Mutations in a nanobody against a Bacillales Aha1-like protein

A tryptophan on a β-strand, set among tyrosines, other tryptophans and helical glycines, is the most distinctive residue of the site examined here. It belongs to the target, an Activator of Hsp90 ATPase homologue 1/2-like C-terminal domain-containing protein from Bacillales. All structures and binding effects are computed rather than measured, and may be mistaken.

Target sequence: MDIITKMQVDVPRETVFEAFVDPEKIGGFWFSSSSERWEQGKTITLRYEEYDAELNINIERVEDNQLIAFTWGAHPITIQFEESEAGTVVTTTEKDFDTQDVKQLLGQKEGWVYMLSCLKVYLEHGVTIRAAIL

Starting nanobody: EVQLVESGGGLVQPGGSLRLSCAASGRTDSIDTMGWFRQAPGKGRELVASIDTGGGSTYYPDSVEGRFTISRDNAKRMVYLQMNSLRAEDTAVYYCAAVEPLNPVKFKRYWGQGTQVTVSS

Predicted starting complex, target first:
Amino acid sequence: MDIITKMQVDVPRETVFEAFVDPEKIGGFWFSSSSERWEQGKTITLRYEEYDAELNINIERVEDNQLIAFTWGAHPITIQFEESEAGTVVTTTEKDFDTQDVKQLLGQKEGWVYMLSCLKVYLEHGVTIRAAIL
Amino acid sequence: EVQLVESGGGLVQPGGSLRLSCAASGRTDSIDTMGWFRQAPGKGRELVASIDTGGGSTYYPDSVEGRFTISRDNAKRMVYLQMNSLRAEDTAVYYCAAVEPLNPVKFKRYWGQGTQVTVSS
């Protein structure tokens, strides 16, 4: 089962895509920092200061202004950016979940909805509401 | 779920030593970082040591650096805190903690029940 979460963000697609890949911007809505621009084939070091956590991800695929793909543990992840009349629809997909663990599914979905909500406020209003959920 | 069980607390004199132990059980394969926090009466919990699951990276705040050492035994799923040169201000309940990065947007922290360390003459 795949966890698919969508959010309408009322800014151009290029602006939304850049918020994810740019180390100067991602701390406004998601991880505290990333080591460098997210590019295909690179290993990116992520910090989440609220948890005192540092993790590496390998960026598997990037299509400029359209798609970012990487894997987290056993789960492939994509972030897709589609133009809409009012701006951009961002779609996150986290793949390969067991449907019997409903508590896990709900927790993962909660996290994606929260991050995308932080993104929307950050880009549309210039306000950072990002914090650790727990 | 992950369960953490601390042991090794007790009463010691200033300048003494204690070794705390934390046994981790359950679904521990996805734990990224383990560590020790302490909470003195009337204060919040503060981090005193952390170690990543690869065993290479450790962190200590200035208040305990040089006196406390965190270590791990992967085969036994154990984390230890060696506390040397103990002072009265080290008196606290000590908690083992673990961080599970469930996905890029959902991290979970687990706590043990705590073990009391009292440093007094």
């Amino acid at each position: 089962m795949d966890i698919i979460t969508k959010m309408q963000v009322d800014v151009p697609r290029e602006t939304v895509f850049e918020a994810f890949v740019d180390p100067e911007k991602i701390g406004g809505f998601w991880f505290s920092s990333s080591s460098e621009r997210w590019e295909q084939g690179k290993t990116i070091t992520l910090r989440y200061e609220e948890y005192d956590a540092e993790l590496n991800i390998n960026i598997e695929r990037v299509e400029d202004n359209q798609l970012i793909a990487f894997t987290w543990g056993a789960h492939p992840i994509t972030i897709q950016f589609e133009e809409s009349e009012a701006g951009t629809v961002v779609t996150t997909t986290e793949k390969d979940f067991d449907t019997q663990d409903v508590k896990q599914l709900l927790g993962q979905k909660e996290g994606w909805v929260y991050m995308l909500s932080c993104l929307k406020v950050y880009l549309e209003h210039g306000v950072t509401i990002r914090a650790a959920i727990l | 779920e992950v369960q953490l069980v601390e042991s090794g607390g007790g009463l010691v004199q200033p300048g003494g030593s204690l070794r705390l132990s934390c046994a981790a059980s359950g679904r521990t394969d996805s734990i990224d970082t383990m560590g020790w926090f302490r909470q003195a009466p009337g204060k919040g919990r503060e981090l005193v040591a952390s170690i990543d699951t690869g065993g290479g990276s450790t962190y200590y705040p200035d208040s305990v650096e040089g006196r406390f050492t965190i270590s791990r035994d992967n085969a036994k799923r154990m984390v230890y805190l060696q506390m040397n040169s103990l002072r009265a201000e080290d008196t606290a309940v000590y908690y083992c903690a673990a961080v599970e990065p469930l996905n890029p947007v959902k991290f979970k922290r687990y706590w043990g029940q705590g073990t009391q360390v009292t440093v007094s003459s």

Residues are numbered sequentially along each chain, not by an antibody scheme. Every mutation is in the nanobody, and each mutant is built from and compared with the baseline, the best design so far.

1. L102I and V105W move a side-chain branch and add a large indole in CDR3. The starting design has no reliable placement on the target, so its residues have no assignable partners. The mutant ranks worse. Its placement is also uncertain, and contacts cannot explain the decline.

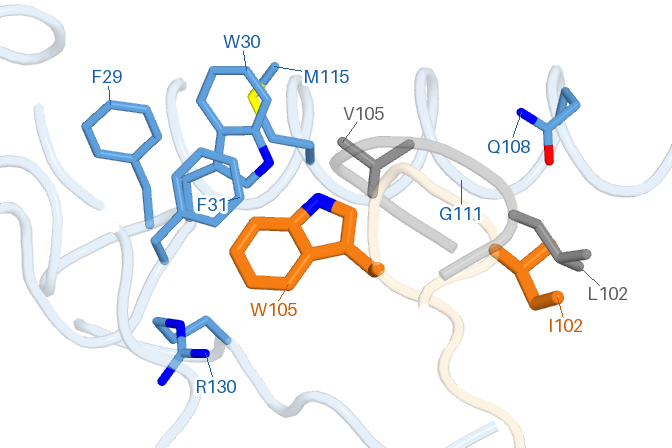
V105W and L102I near target W30, F31, Q108 and M115, with old side chains gray, new ones orange and target residues blue. Only one of the repeated predictions is pictured each time, with dashes for its possible hydrogen bonds; the text counts only contacts that most of the models share.

2. P101A and L102P shift a proline one step along CDR3 of the starting design and sacrifice a leucine. Predicted affinity is essentially unchanged, and the baseline stays. Moving the backbone constraint in this way yields no defined binding mode.

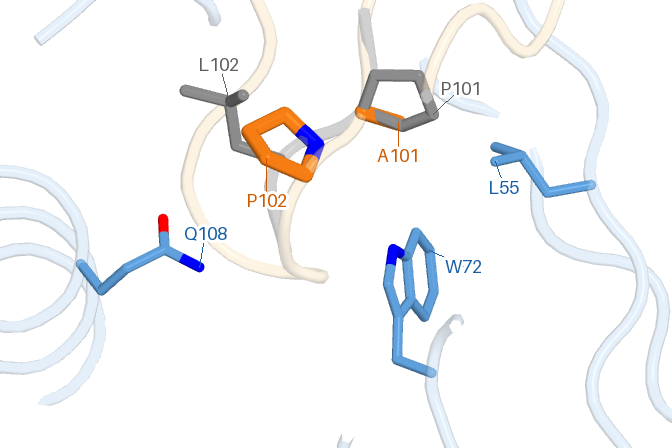
P101A and L102P with target L55, W72 and Q108.

3. S57D places a negative charge in CDR2, while L102F places an aromatic ring in CDR3, both at positions without known partners. Predicted affinity decreases. The complex remains ill defined, and neither mutation can be blamed separately.

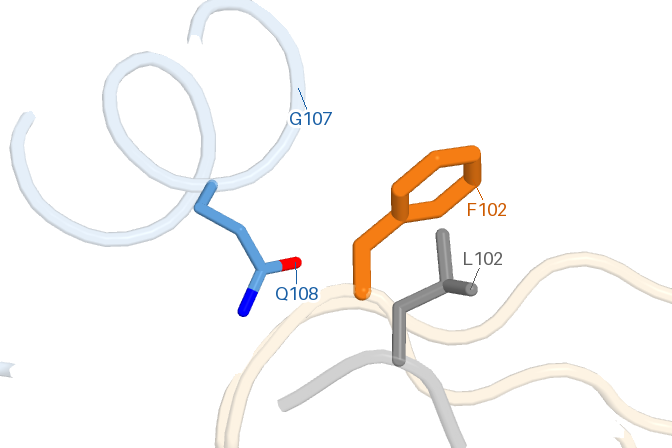
L102F beside target G107 and Q108.

4. P104L and K106V exchange a rigid proline and a charged lysine in the unplaced CDR3 for aliphatic residues. This pair ranks worse than the baseline. Extra hydrophobic surface here does not settle the nanobody onto the target.

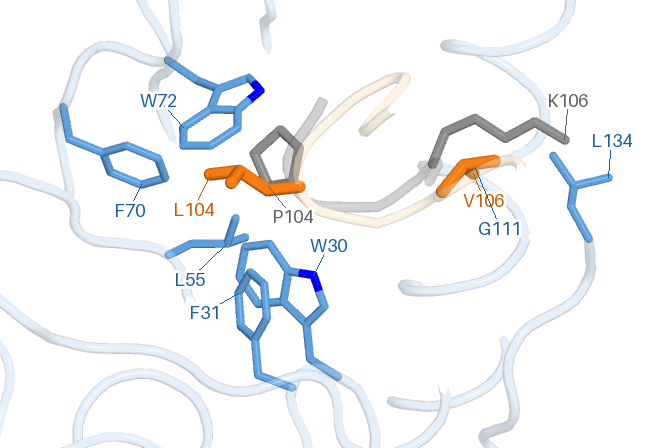
P104L and K106V with target W30, F31, W72 and L134.

5. L102I and N103P introduce a β-branched residue and a proline side by side in CDR3, again where the original contacts are unknown. The result is a decrease in predicted affinity. No dependable interface appears, so any cost of stiffening the loop or losing the amide is conjecture.

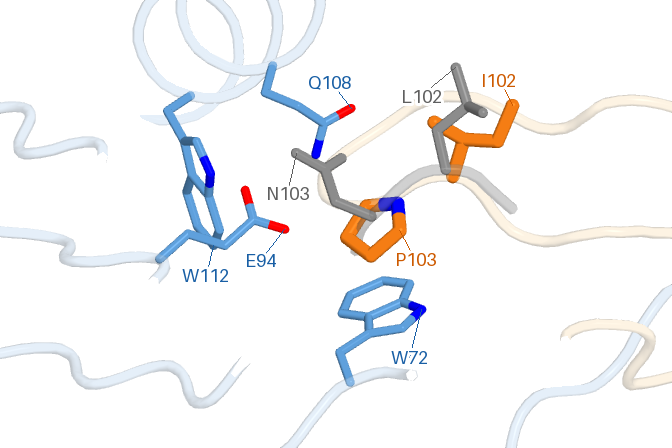
N103P and L102I with target W72, E94, Q108 and W112.

6. P104R and V105P add a positive charge and move a proline into the place of a valine, in the same unplaced loop. The mutant ranks worse, and its position is too uncertain to suggest why.

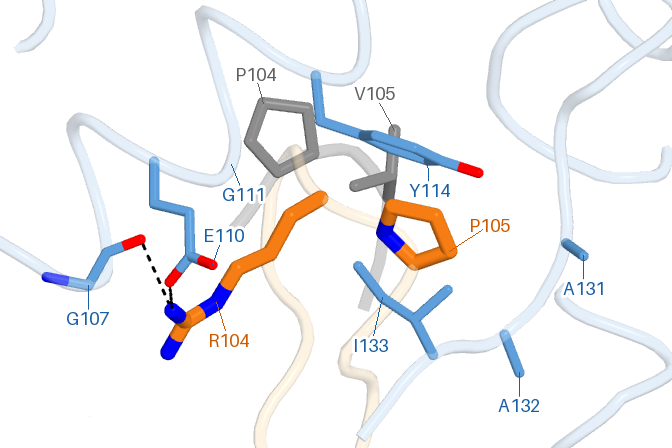
P104R and V105P near target E110, G111, Y114 and I133, with the old binder laid onto the new pose.

7. F107G strips CDR3 of a phenyl ring whose partners are undetermined. Predicted affinity decreases. The binding mode is still unresolved, although lost hydrophobic surface and a looser backbone are both plausible costs.

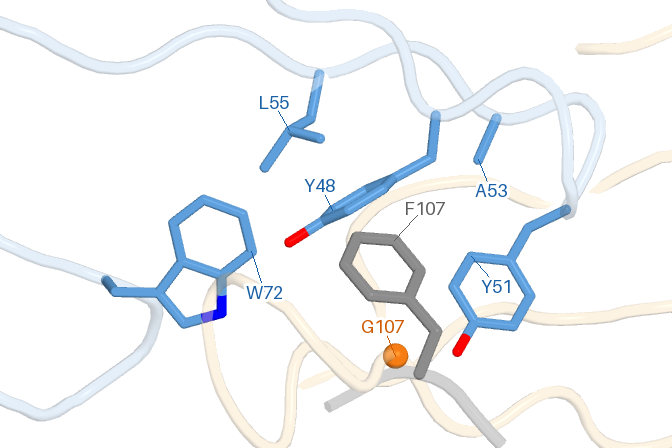
F107G with target Y48, Y51, A53, L55 and W72.

8. D32S removes a charge from CDR1, and P104N replaces a CDR3 proline with a polar amide; neither original has established contacts. The ranking is about level with the baseline, which is retained. This mutant also lacks a trustworthy placement.

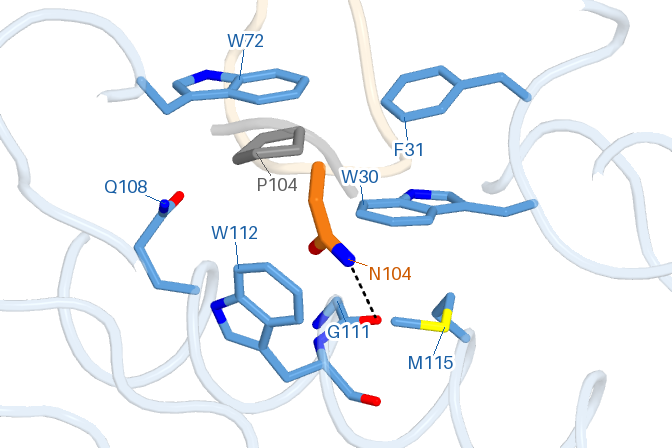
P104N among target W30, W72, Q108 and W112.

9. D32S is now paired with P101L, which swaps another proline of the unplaced CDR3 for leucine. This combination ranks worse, with no reliable contacts to account for it. Because D32S also occurs in the neutral mutant 8, leucine may be the liability, but it is not tested alone.

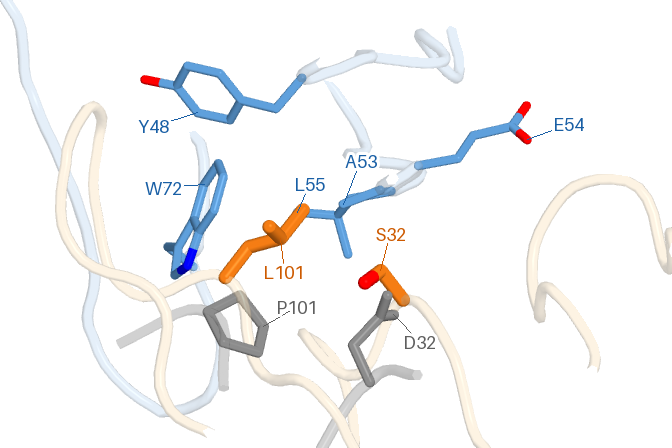
P101L and D32S with target Y48, A53, L55 and W72.

10. P101I replaces the same proline, still without assignable partners, with isoleucine. Predicted affinity increases greatly, and the mutant becomes the baseline. The nanobody now has a well-defined position, with its I101 resting against target L55 and W72. An aliphatic side chain suits this nonpolar patch on the strands. Since alanine and leucine bring no gain here, the β-branched shape probably matters more than simply removing proline, though both were accompanied by other mutations.

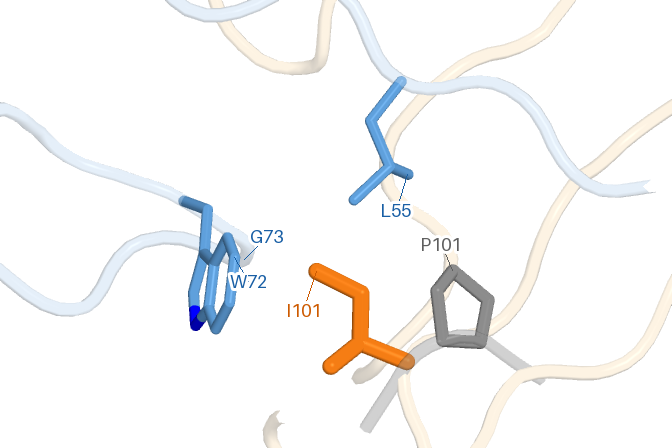
P101I with target L55, W72 and G73.

11. T33Y in CDR1 is combined with L102I in CDR3. Binder T33 lies against target L55 and hydrogen-bonds to the backbone of target N56, whereas binder L102 only grazes target Q108. The mutant ranks better, and both mutations are carried forward. Y33 keeps the threonine's interactions and also packs against target N56, while I102 remains peripheral. Nearby, binder Y59 gains contact with target N56, and binder S57 loses its hydrogen bond to target T43. Binder D32 leaves target L55 and trades its hydrogen bond to the target G73 backbone for packing there. Broader coverage of the strand by tyrosine is a likely benefit, but the two mutations are not separated.

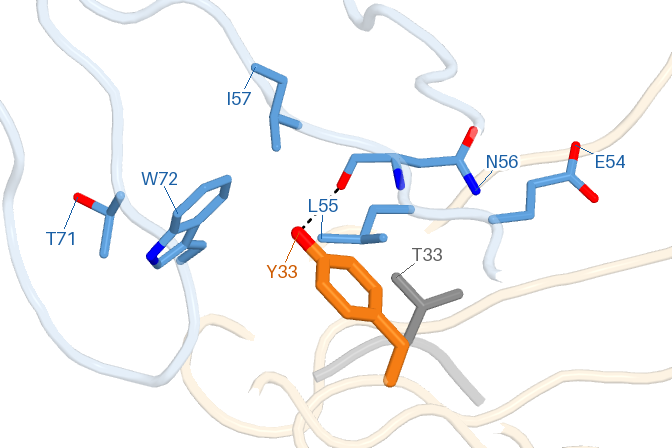
T33Y with target L55, N56 and W72.

12. D52N neutralizes a CDR2 aspartate that just brushes target T71, and V99L lengthens a CDR3 valine that scarcely reaches target A53, E54 and L55. Predicted affinity increases, making this the new baseline. Binder N52 sits against target G73 and hydrogen-bonds to its backbone, while binder L99 packs onto target A53 and L55. Binder R109 gains a hydrogen bond to the target E54 backbone. In exchange, binder I101 and F107 lose contact with target L55, and the backbone of binder V105 loses its bond to target Y51. An amide can donate a hydrogen bond where a carboxylate cannot, and leucine reaches farther than valine, so either or both may contribute.

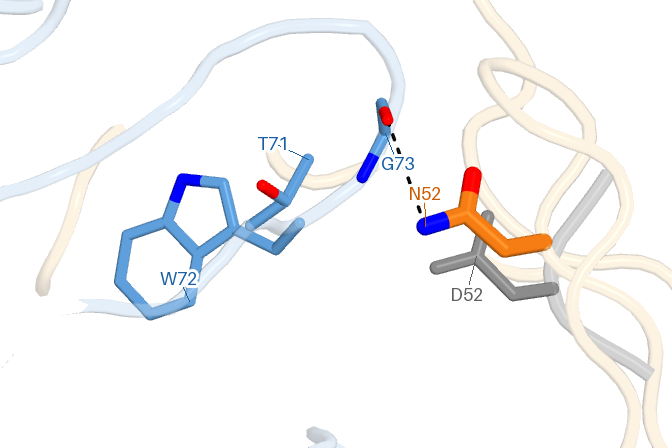
D52N with target T71, W72 and G73.

13. N52R and Y59W enlarge two CDR2 residues: the asparagine bonded to target G73 and the tyrosine lying on target T43 and N56. The mutant ranks far worse. R52 still bonds to the G73 backbone and packs against target T71, and W59 keeps the tyrosine's partners, but binder V105 loses contact with target Y48. These modest changes do not explain so large a decline; the added bulk or charge may be poorly accommodated.

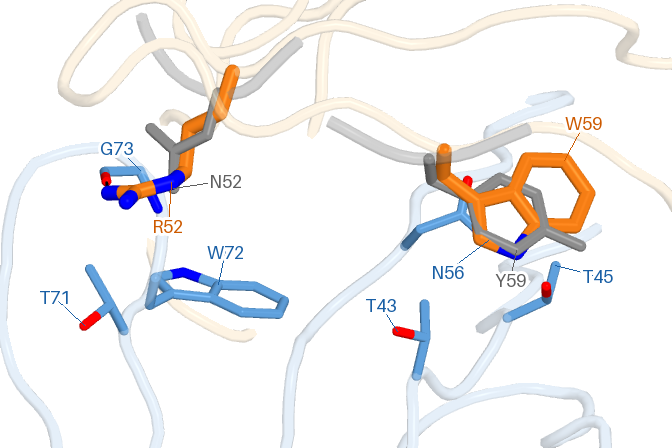
Y59W and N52R with target T43, N56, T71 and G73.

14. R109P puts proline in place of the CDR3 arginine that hydrogen-bonds to the backbone of target E54. Predicted affinity decreases sharply, and the nanobody can no longer be placed reliably. Proline has no hydrogen-bond donor and restricts the backbone, so it may both break this link and distort the base of the loop.

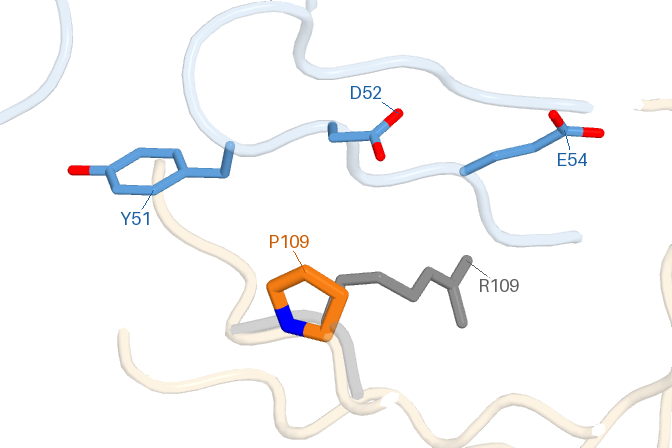
R109P near target Y51, D52 and E54, with the mutant laid onto the earlier design's pose.

15. Y59L removes the CDR2 ring that covers target T43 and N56, and I102T adds a hydroxyl to a CDR3 position in faint contact with target Q108. The pair ranks far worse, and the defined binding mode disappears. The tyrosine's fuller contact makes its loss the likelier cause, although an effect of threonine on the loop cannot be excluded.

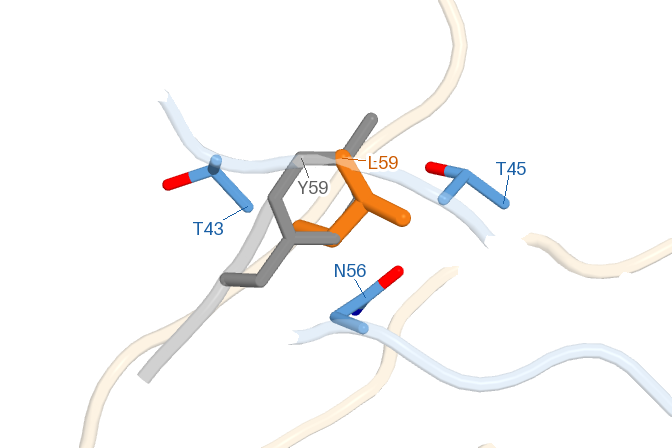
Y59L with target T43, T45 and N56.

16. N52S shortens the CDR2 residue bonded to target G73, and K106E reverses the charge of a CDR3 lysine lying against target Y51 and I133. A large decrease in predicted affinity follows. S52 makes no persistent contact, E106 touches target Y51 and L134, and binder N103 loses its hydrogen bond to the target G107 backbone. Serine is probably too short to reach G73, and glutamate may be unwelcome near the target's C-terminus, but their effects cannot be separated.

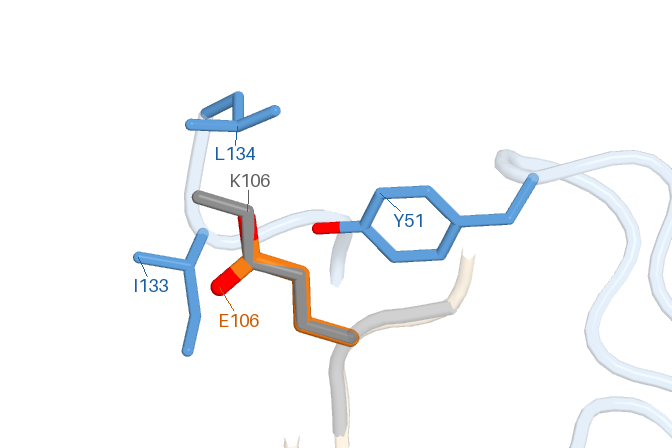
K106E with target Y51, I133 and L134.

The best design overall is mutant 12, which carries T33Y, D52N, V99L, P101I and L102I. It ranks far better than the start, and its interface is predicted with confidence.

Final nanobody: EVQLVESGGGLVQPGGSLRLSCAASGRTDSIDYMGWFRQAPGKGRELVASINTGGGSTYYPDSVEGRFTISRDNAKRMVYLQMNSLRAEDTAVYYCAALEIINPVKFKRYWGQGTQVTVSS

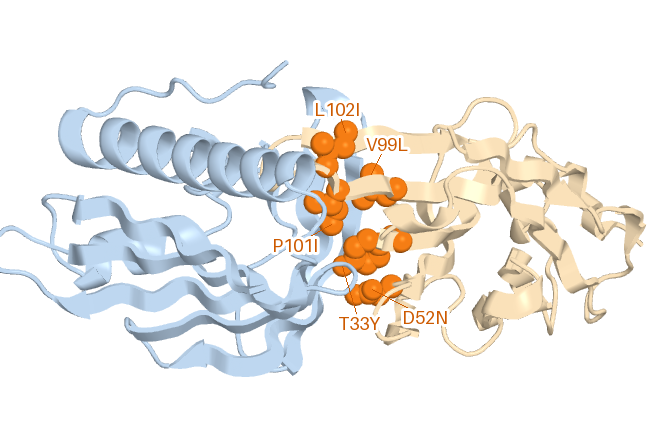
The final complex, with the target pale blue, the binder pale orange and side chains that differ from the start as orange spheres.

The predictions favor a binder that covers the target's nonpolar strand residues with well-fitted side chains. Isoleucine at binder position 101, against target W72, is the only mutation shown to help on its own. Leucine at 99, over target A53 and L55, and tyrosine at 33, over target L55 and W72 in the final model, each belong to a favored pair. Around this patch, hydrogen bonds run to the target backbone: from binder Y33 to N56, from N52 to G73, from N103 to G107 and from R109 to E54. The preferred CDR2 combines a neutral amide at 52 with a tyrosine at 59 over target T43 and N56.

The predictions also favor keeping the original middle of CDR3. Binder P104 fits against target W72, Q108, G111 and W112, and the compact V105 against target Y48, G111, Y114, M115 and I133. Binder K106 lies along target Y51 and I133, while the ring of binder F107 meets target F31, Y48, Y51 and A53. The clearest changes to avoid are proline at binder position 109 and glycine at 107. On the weaker evidence of paired mutations, the predictions also disfavor arginine or serine at 52, leucine or tryptophan at 59, and glutamate at 106.